# Designing a Minibinder for an NTF2 Family Protein

Our target is a nuclear transport factor 2 family protein from Mycolicibacterium, and the binder is a 67-residue minibinder.

Target sequence: MHRQAGVPAAQSEIETFVAGWAQFWAAPGDASGVHDLVTDEVILNWPGATEPIRGRDAYAERLGAAVQLIPDLTLSVVDFAHRDGLLMLAWEARGTIGGELRRWPGVDRFRLHGTRSAETTVVFDTGAVAPAAPSPRR

Starting binder sequence: MAEVLEDLLEMMREAREEAEEDPGAARSLRALRGLGEMLLKSPAFKRMPEPERRRFRREVEEEARRG

Modelled complex:
Amino acid sequence: MHRQAGVPAAQSEIETFVAGWAQFWAAPGDASGVHDLVTDEVILNWPGATEPIRGRDAYAERLGAAVQLIPDLTLSVVDFAHRDGLLMLAWEARGTIGGELRRWPGVDRFRLHGTRSAETTVVFDTGAVAPAAPSPRR
Amino acid sequence: MAEVLEDLLEMMREAREEAEEDPGAARSLRALRGLGEMLLKSPAFKRMPEPERRRFRREVEEEARRG
């Protein structure tokens, strides 16, 4: 557990966010639960996308599309580090693709406002989950 | 990707400055090293122009080594 002098509320807020993120991804459902993790005007930078996704509803829609493509998708926390409201989080995803259970790693960078992300950047190998990967053309 | 790597490097430098007197900063630095390895292997990194790839690889590896 990381603790820095002079930022006890920020440390508590980071821990609250990480716990909420982990809870959401353990059972994402239709992804509507992500509304509790992000600000109203959140920005989502998805791998391969040329433009950011903006707003809480569009964010949930993108995650919902991922869950529809991989209905048993879950993610878990591998490790994380944070400073001044910036959080880098390593995760491992699991899901069935082409009839086979697969696992793949990724990283999210979050800019946190309180216990919610105001900007999320997702990094993973979209080739690992090709049908679920975002694309500028559909 | 460049912005993510710049943030990573800044976080590593600051954690290293504190690591001798703060066990939390030392643990943070270890986590950041792992994150750096993951980012340098990512397809987004591999799509960066070669000069940027060489620079970030050098700097991330240097910061990881100094901890």
């Amino acid at each position: 557990m990381h603790r820095q002098a002079g930022v006890p509320a920020a440390q508590s807020e980071i821990e609250t966010f990480v716990a909420g993120w982990a809870q959401f991804w353990a059972a994402p459902g239709d992804a509507s639960g992500v509304h509790d993790l992000v600000t109203d005007e959140v920005i989502l930078n998805w791998p391969g996308a040329t433009e950011p996704i903006r707003g809480r509803d569009a964010y949930a829609e993108r995650l919902g599309a991922a869950v529809q493509l991989i209905p048993d998708l879950t993610l878990s926390v591998v490790d994380f580090a944070h400073r001044d409201g910036l959080l880098m989080l390593a995760w491992e995803a699991r899901g069935t693709i082409g009839g086979e259970l697969r696992r793949w790693p990724g990283v999210d960078r979050f800019r946190l406002h309180g216990t919610r992300s105001a900007e999320t950047t997702v990094v993973f190998d979209t080739g690992a989950v090709a049908p679920a990967a975002p694309s500028p053309r559909r | 990707m460049a912005e993510v790597l710049e943030d990573l490097l800044e976080m590593m430098r600051e954690a290293r400055e504190e690591a001798e007197e703060d066990p939390g900063a030392a643990r943070s630095l270890r986590a950041l090293r792992g994150l750096g390895e993951m980012l340098l292997k990512s397809p987004a990194f591999k799509r960066m122009p070669e000069p940027e790839r060489r620079r970030f690889r050098r700097e991330v590896e240097e910061e990881a080594r100094r901890g």

Every structure and every outcome here is computed, inferred from a structure prediction model's view of the interface and never measured, so whether any design really binds is unknown.

## Step 1: glutamine in place of Asp7

The starting design is the current lead. Asp7 sits on the binder's first helix, where it packs against the target's Leu86 and forms a salt bridge with the target's Arg109. What happens if we put glutamine there?

For the Gln7 variant, we'd expect binding to be far weaker than the current lead's, so the lead stays. Gln7 still touches Leu86 and Arg109, but the salt bridge is gone, and the binder's Val4 loses Thr121. The likely reason is charge: glutamine is neutral and can't pair with arginine as aspartate does.

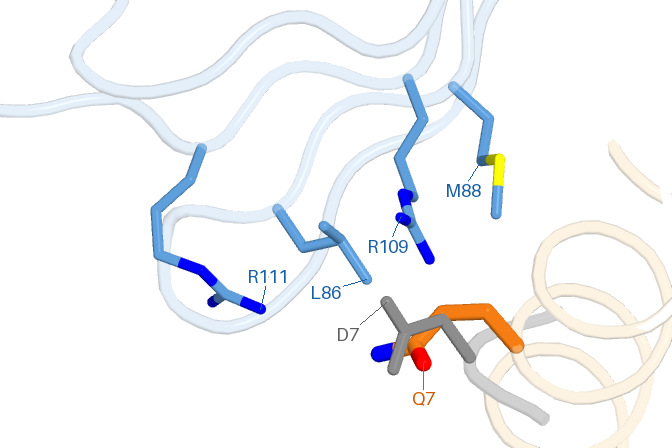
Close-up of glutamine in place of Asp7, with target residues Leu86, Met88, Arg109 and Arg111. Only one of the repeated predictions is pictured each time, with dashes for its possible hydrogen bonds; the text follows the consensus of the predictions, so the two can differ.

## Step 2: methionine in place of Leu32

Back to the lead, and over to the second helix. Leu32 rests on the target's Ala81. The substitution swaps one greasy side chain for another, longer and more flexible.

Predicted affinity class for methionine at 32: badly compromised. The lead is unchanged. Met32 still packs against Ala81, and no other contact is lost, so the contacts don't explain the size of this drop.

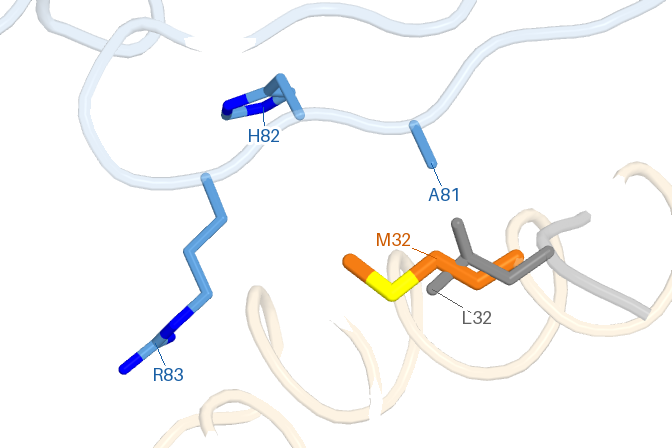
Close-up of methionine in place of Leu32, with target residues Ala81, His82 and Arg83.

## Step 3: leucine in place of Ser28

One turn earlier on the same helix, Ser28 only grazes the target's Ala81. Leucine is larger and greasy, so it could reach further.

Binding to the target after this substitution is predicted to be much reduced, tentatively, and we keep the lead. Leu28 does pack against Ala81, as one might hope, but the binder's Val4, over on helix 1, lets go of Arg109. Perhaps the extra bulk shifts the binder slightly; one new contact evidently doesn't pay for the change.

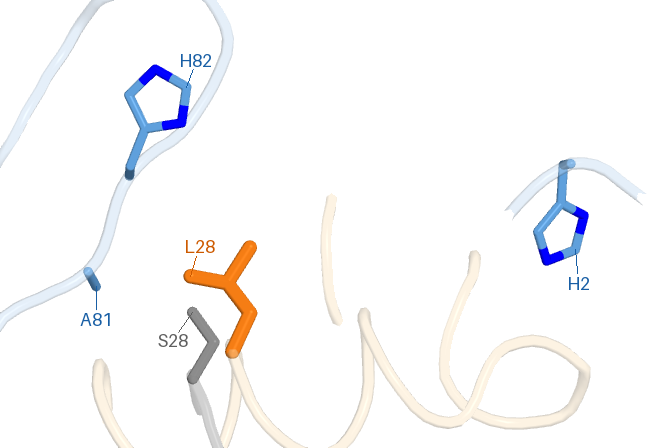
Close-up of leucine in place of Ser28, with target residues His2, Ala81 and His82.

## Step 4: leucine in place of Ala31

Ala31, also on helix 2, packs against the target's Asp79. Here again we try a bigger greasy residue.

The Leu31 variant's predicted binding falls far short of the current lead's, and the lead stands. Leu31 touches more than alanine did, reaching Asp79, Phe80 and Ala81, while the binder's Met38 loses Ala90. A plausible reading is that leucine is simply too large for this spot, so local gains come at the expense of the fit elsewhere.

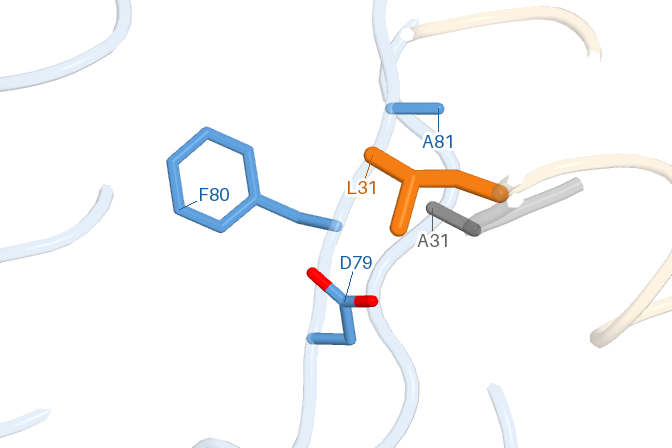
Close-up of leucine in place of Ala31, with target residues Asp79, Phe80 and Ala81.

## Step 5: isoleucine for Met1, leucine for Val4, aspartate for Glu14, arginine for Leu39

Now four substitutions at once. In the lead, Met1 packs on the target's Val123; Val4 on Met88, Arg109 and Thr121; and Leu39 on Val107 and Val123. Glu14 forms a salt bridge with Arg83, though it also sits near the like-charged Asp84.

Under this combination, predicted affinity for the target goes down sharply, and the lead is kept. The model no longer settles on a trustworthy placement, so there are no new contacts to read. Arginine at 39 would put a charge against two valines, which may contribute, but nothing here isolates it.

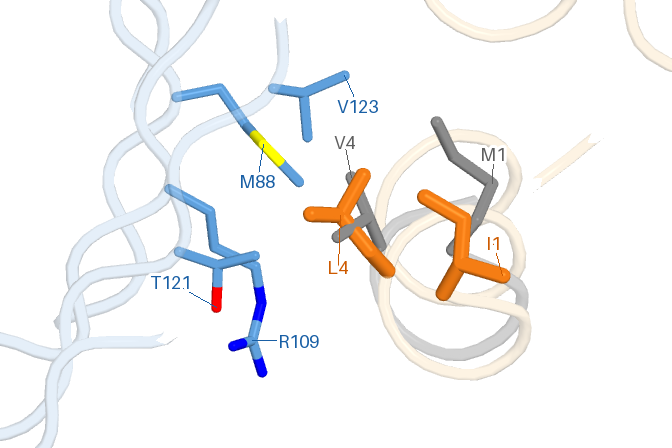
Close-up of leucine in place of Val4 and isoleucine in place of Met1, with target residues Met88, Arg109, Thr121 and Val123.

## Step 6: tryptophan for Asp7, valine for Met11, glutamate for Met12, valine for Ser28

We return to Asp7, with its salt bridge to the target's Arg109, and add Met11, which packs on the target's Ala81, His82, Leu86 and Met88. Met12 has no steady contact, and Ser28 only brushes Ala81.

If these four are applied to the binder, binding is expected to go down a long way. The lead remains. Again the modelled placement is too uncertain to interpret. Tryptophan removes the negative charge facing Arg109, and valine is smaller than methionine; either could matter, and the set can't tell us which.

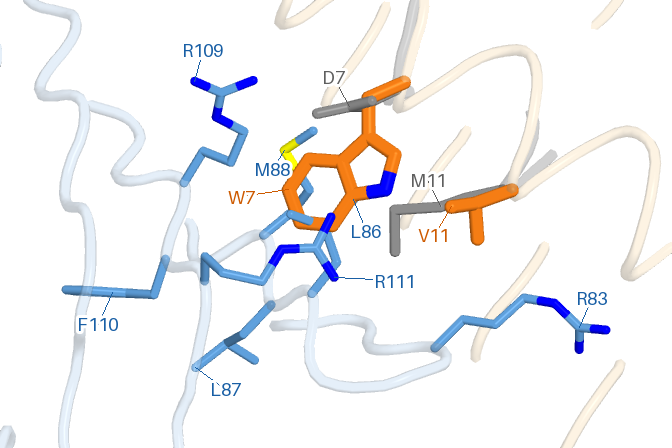
Close-up of tryptophan in place of Asp7 and valine in place of Met11, laid onto the earlier design's pose, with target residues Arg83, Leu86, Leu87, Met88, Arg109, Phe110 and Arg111.

## Step 7: valine for Met11, arginine for Glu14, glutamate for Arg27, alanine for Met38

Met11 and Glu14 keep the roles we've just seen. Arg27 has no steady contact, while Met38, on helix 2, packs on the target's Ala90, Pro105, Gly106 and Val107.

For this variant, we'd expect binding to be far weaker than the current lead's, so nothing carries forward. No reliable interface is modelled. One suspect is arginine at 14, which would set positive against positive at the target's Arg83, though its share can't be separated from the others'.

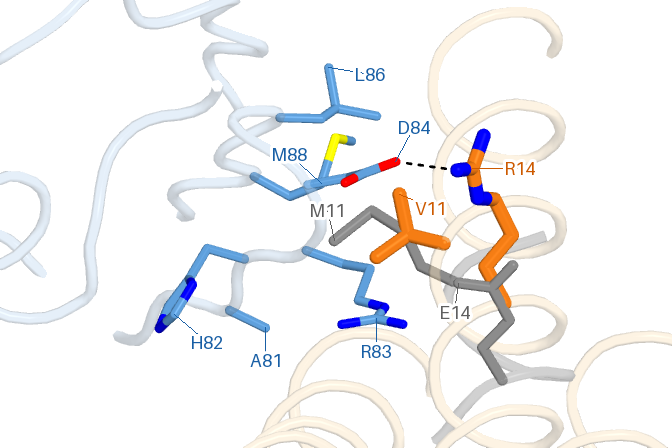
Close-up of valine in place of Met11 and arginine in place of Glu14, with target residues Ala81, His82, Arg83, Asp84, Leu86 and Met88.

## Step 8: glutamine for Asp7, serine for Gly24, leucine for Arg27, histidine for Ala31

Asp7 pairs with the target's Arg109, and Ala31 packs on Asp79. Gly24 and Arg27 make no steady contact with the target.

Predicted affinity class for this set: severely compromised. The lead holds its place, and the pose is too unsure to yield contacts. Glutamine again gives up the charge opposite Arg109, a likely part of the loss, while histidine's contribution stays unknown.

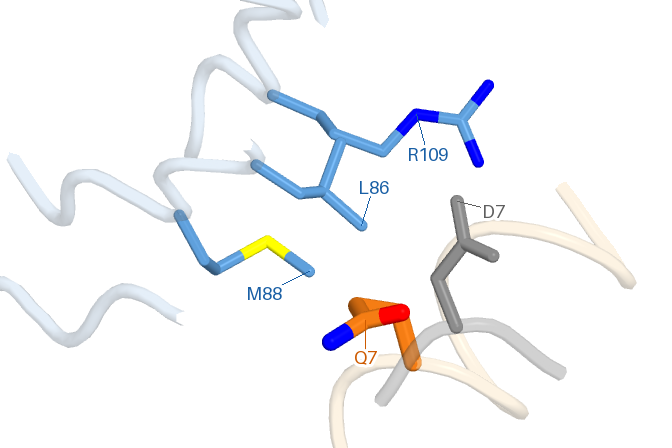
Close-up of glutamine in place of Asp7, with target residues Leu86, Met88 and Arg109.

## Step 9: alanine for Met11, threonine for Ala31, aspartate for Met38, leucine for Val60

Met11 and Met38 are both greasy anchors in the lead, Ala31 lies on the target's Asp79, and Val60, on helix 4, has no steady contact.

Binding to the target after these substitutions is predicted to be greatly reduced, tentatively. We hold on to the lead. The model gives no dependable placement. Aspartate at 38 would bring a charge to a largely greasy patch, and alanine at 11 would shed most of a long side chain; both are reasonable suspects, neither is proven.

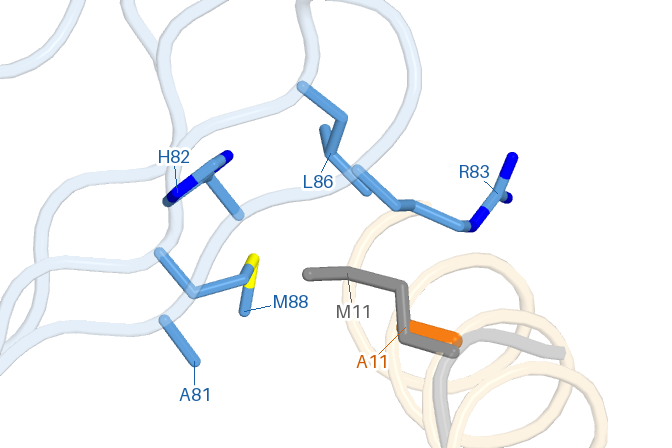
Close-up of alanine in place of Met11, with target residues Ala81, His82, Arg83, Leu86 and Met88.

## Step 10: isoleucine in place of Leu35

A single substitution again. Leu35, on helix 2, packs on the target's Met88, Ala90 and Val107. Isoleucine is just as greasy and the same size, but branches closer to the backbone.

The Ile35 variant's predicted binding outperforms the current lead, and it becomes the new lead. Ile35 keeps Met88 and Val107 but gives up Ala90, while the binder's Leu32 gains Met88. Perhaps the changed shape lets the neighbors settle better, though the contacts alone hardly settle the matter.

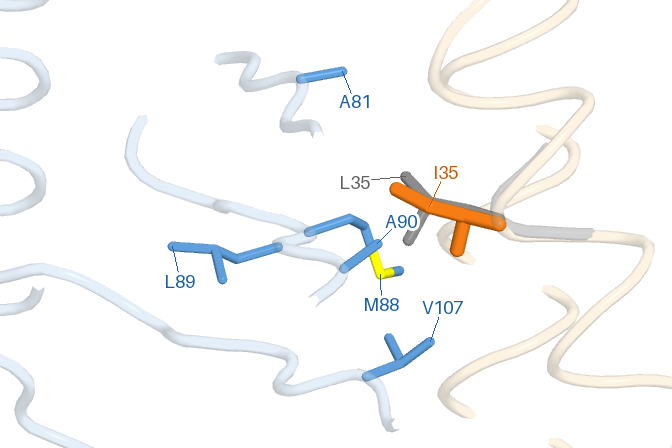
Close-up of isoleucine in place of Leu35, with target residues Ala81, Met88, Leu89, Ala90 and Val107.

## Step 11: glycine in place of Ala31

From the new lead, we revisit Ala31 on the target's Asp79, this time going smaller.

Under this substitution, predicted affinity for the target goes down steeply, and the Ile35 design stays in front. Gly31 merely grazes Ala81 and loses Asp79. Elsewhere, the binder's Glu3 loses its packing on Arg109, and Leu32 loses Met88. Glycine has no side chain to pack and makes a helix more flexible, which may account for the loss.

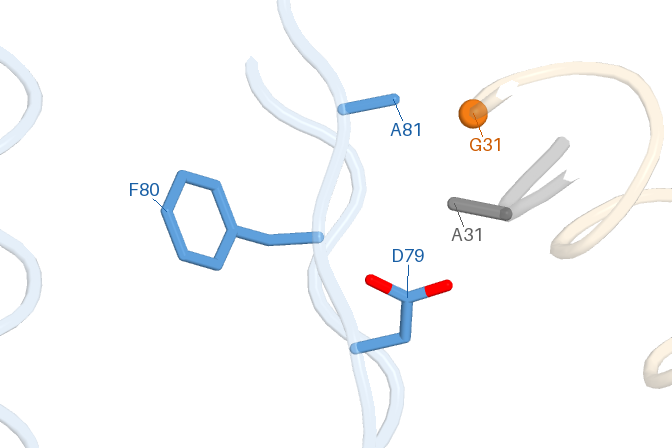
Close-up of glycine in place of Ala31, with target residues Asp79, Phe80 and Ala81.

## Step 12: valine for Met1, isoleucine for Met11, arginine for Ala31, proline for Ile35

In the current lead, Met1 packs on the target's Val123, Met11 on His82, Leu86 and Met88, Ala31 on Asp79, and Ile35 on Met88 and Val107.

If this set is applied to the binder, binding is expected to go down heavily, so the lead is untouched. No placement can be trusted. Proline is a poor fit in the middle of a helix, which makes it a prime suspect, but three other changes travel with it.

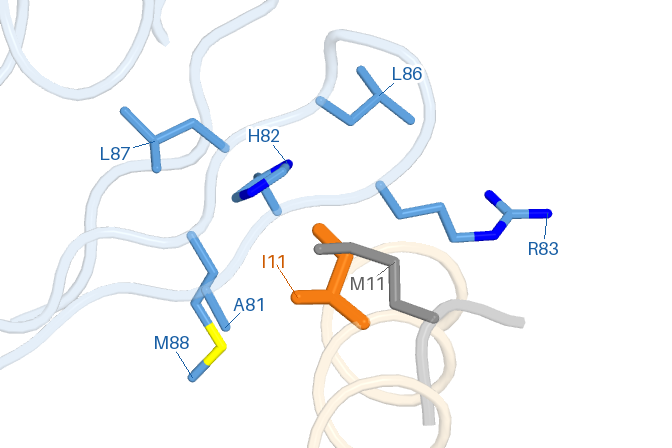
Close-up of isoleucine in place of Met11, with target residues Ala81, His82, Arg83, Leu86, Leu87 and Met88.

## Step 13: alanine in place of Val4

Val4, on helix 1, packs on the target's Met88, Arg109 and Thr121. Alanine trims it back.

For the Ala4 variant, we'd expect binding to be about on par with the current lead's; it isn't carried forward. Ala4 only skims Met88 and Arg109, and the binder's Leu32 loses Met88. Val4's contacts apparently contribute little that the rest of the interface can't cover.

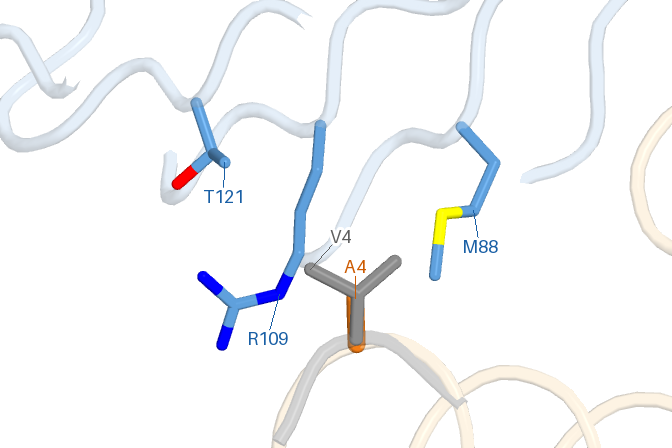
Close-up of alanine in place of Val4, with target residues Met88, Arg109 and Thr121.

## Step 14: tyrosine in place of Leu8

Leu8, also on helix 1, lightly touches the target's Met88. Tyrosine is bulkier, aromatic and more polar.

Predicted affinity class for tyrosine at 8: compromised, plainly though not drastically. The lead stays. Tyr8 touches Met88 no more firmly than leucine did, while the binder's Glu3 loses its salt bridge with Arg109 and Leu32 loses Met88. The added bulk may be what disturbs these neighbors.

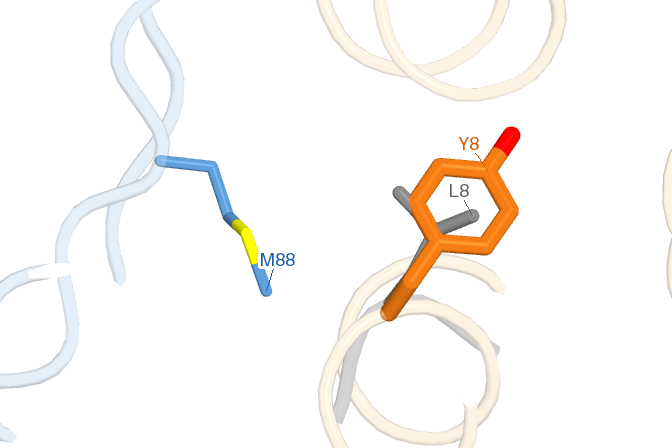
Close-up of tyrosine in place of Leu8, with target residue Met88.

## Step 15: glutamine for Asp7, arginine for Glu17, leucine for Met38, proline for Gly67

Asp7 holds its salt bridge with the target's Arg109, and Met38 packs on Ala90, Pro105, Gly106 and Val107. Glu17 and Gly67 have no steady contact.

Binding to the target after these four is predicted to be improved, tentatively, and this design becomes the current lead. Gln7 keeps Leu86 and hydrogen-bonds to Arg109; Leu38 keeps Pro105 and Val107. The binder's Glu10 gains a salt bridge with Arg83 as Glu18 loses its own, and Ala31 adds Phe80. Glu3 and Leu32 each drop a contact. The new Glu10 pairing may help offset the lost charge at 7, but credit can't be divided among the four.

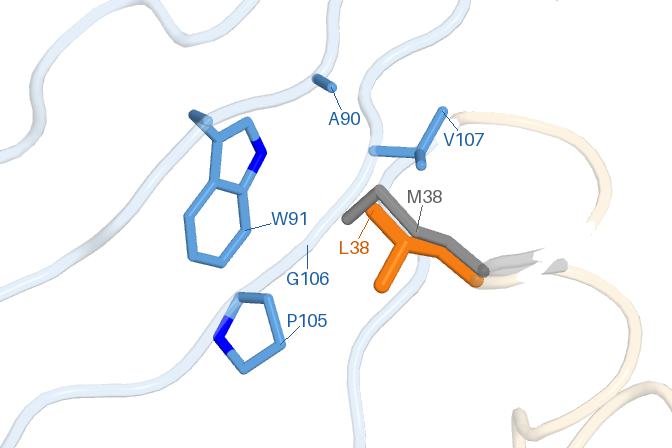
Close-up of leucine in place of Met38, with target residues Ala90, Trp91, Pro105, Gly106 and Val107.

## Step 16: isoleucine for Gln7, valine for Met11, threonine for Ser28, glutamate for Ala31

In this lead, Gln7 packs on the target's Leu86 and hydrogen-bonds to Arg109. Met11 covers Ala81, His82, Arg83, Leu86 and Met88. Ser28 brushes Ala81, and Ala31 packs on Asp79 and Phe80.

This variant's predicted binding badly underperforms the current lead, which stays as it is. The pose can't be relied on. Isoleucine can't hydrogen-bond to Arg109 through its side chain, and glutamate at 31 would face the like-charged Asp79; both may hurt, inseparably.

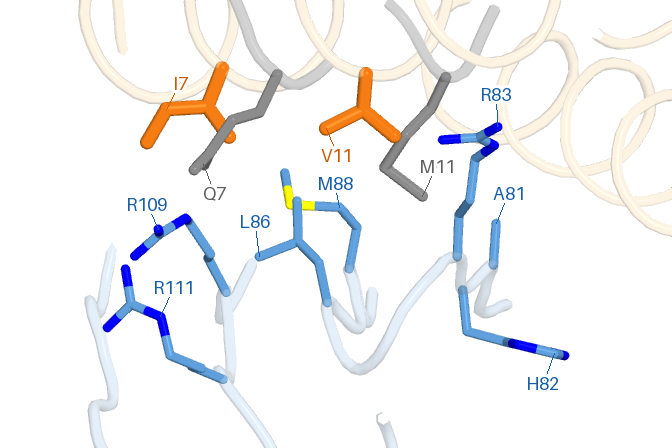
Close-up of valine in place of Met11 and isoleucine in place of Gln7, with target residues Ala81, His82, Arg83, Leu86, Met88, Arg109 and Arg111.

## The overall best

The best design overall is the one from step 15, which also carries isoleucine at 35 from step 10. Its binding is predicted to be far stronger than the starting design's.

Final binder sequence: MAEVLEQLLEMMREARREAEEDPGAARSLRALRGIGELLLKSPAFKRMPEPERRRFRREVEEEARRP

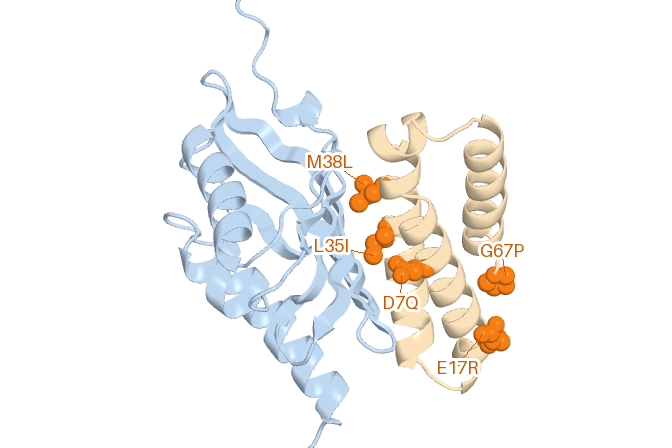
The whole final complex, target pale blue and binder pale orange, with the side chains that differ from the start as orange spheres.

## What this target wants from a binder

The predictions favor a greasy core framed by charge. On helix 1, Met11 lies across the target's Ala81, Leu86 and Met88. Every set that replaces it loses badly, though it is never tested alone. On helix 2, isoleucine at 35 is the clearest single gain, and leucine at 38 and 39 covers Val107. Leucine at 38 arrives in a winning group, so its own worth is unproven.

Around that core, the target's Arg83 and Arg109 call for acidic or polar partners. Glu10 and Glu14 serve Arg83. Position 7 depends on context: glutamine alone loses heavily in the starting design, yet it sits in the best one.

Position 31 wants alanine: leucine and glycine each fail alone, and no larger or charged replacement appears in a winning set. Ser28 and Leu32 are also best left alone, on the evidence of one single substitution each, while Val4 tolerates trimming to alanine.

What to avoid, then, is bulk where helix 2 runs close to the target, and, more tentatively, charge against the greasy patch, positive charge facing the arginines, and proline within a helix.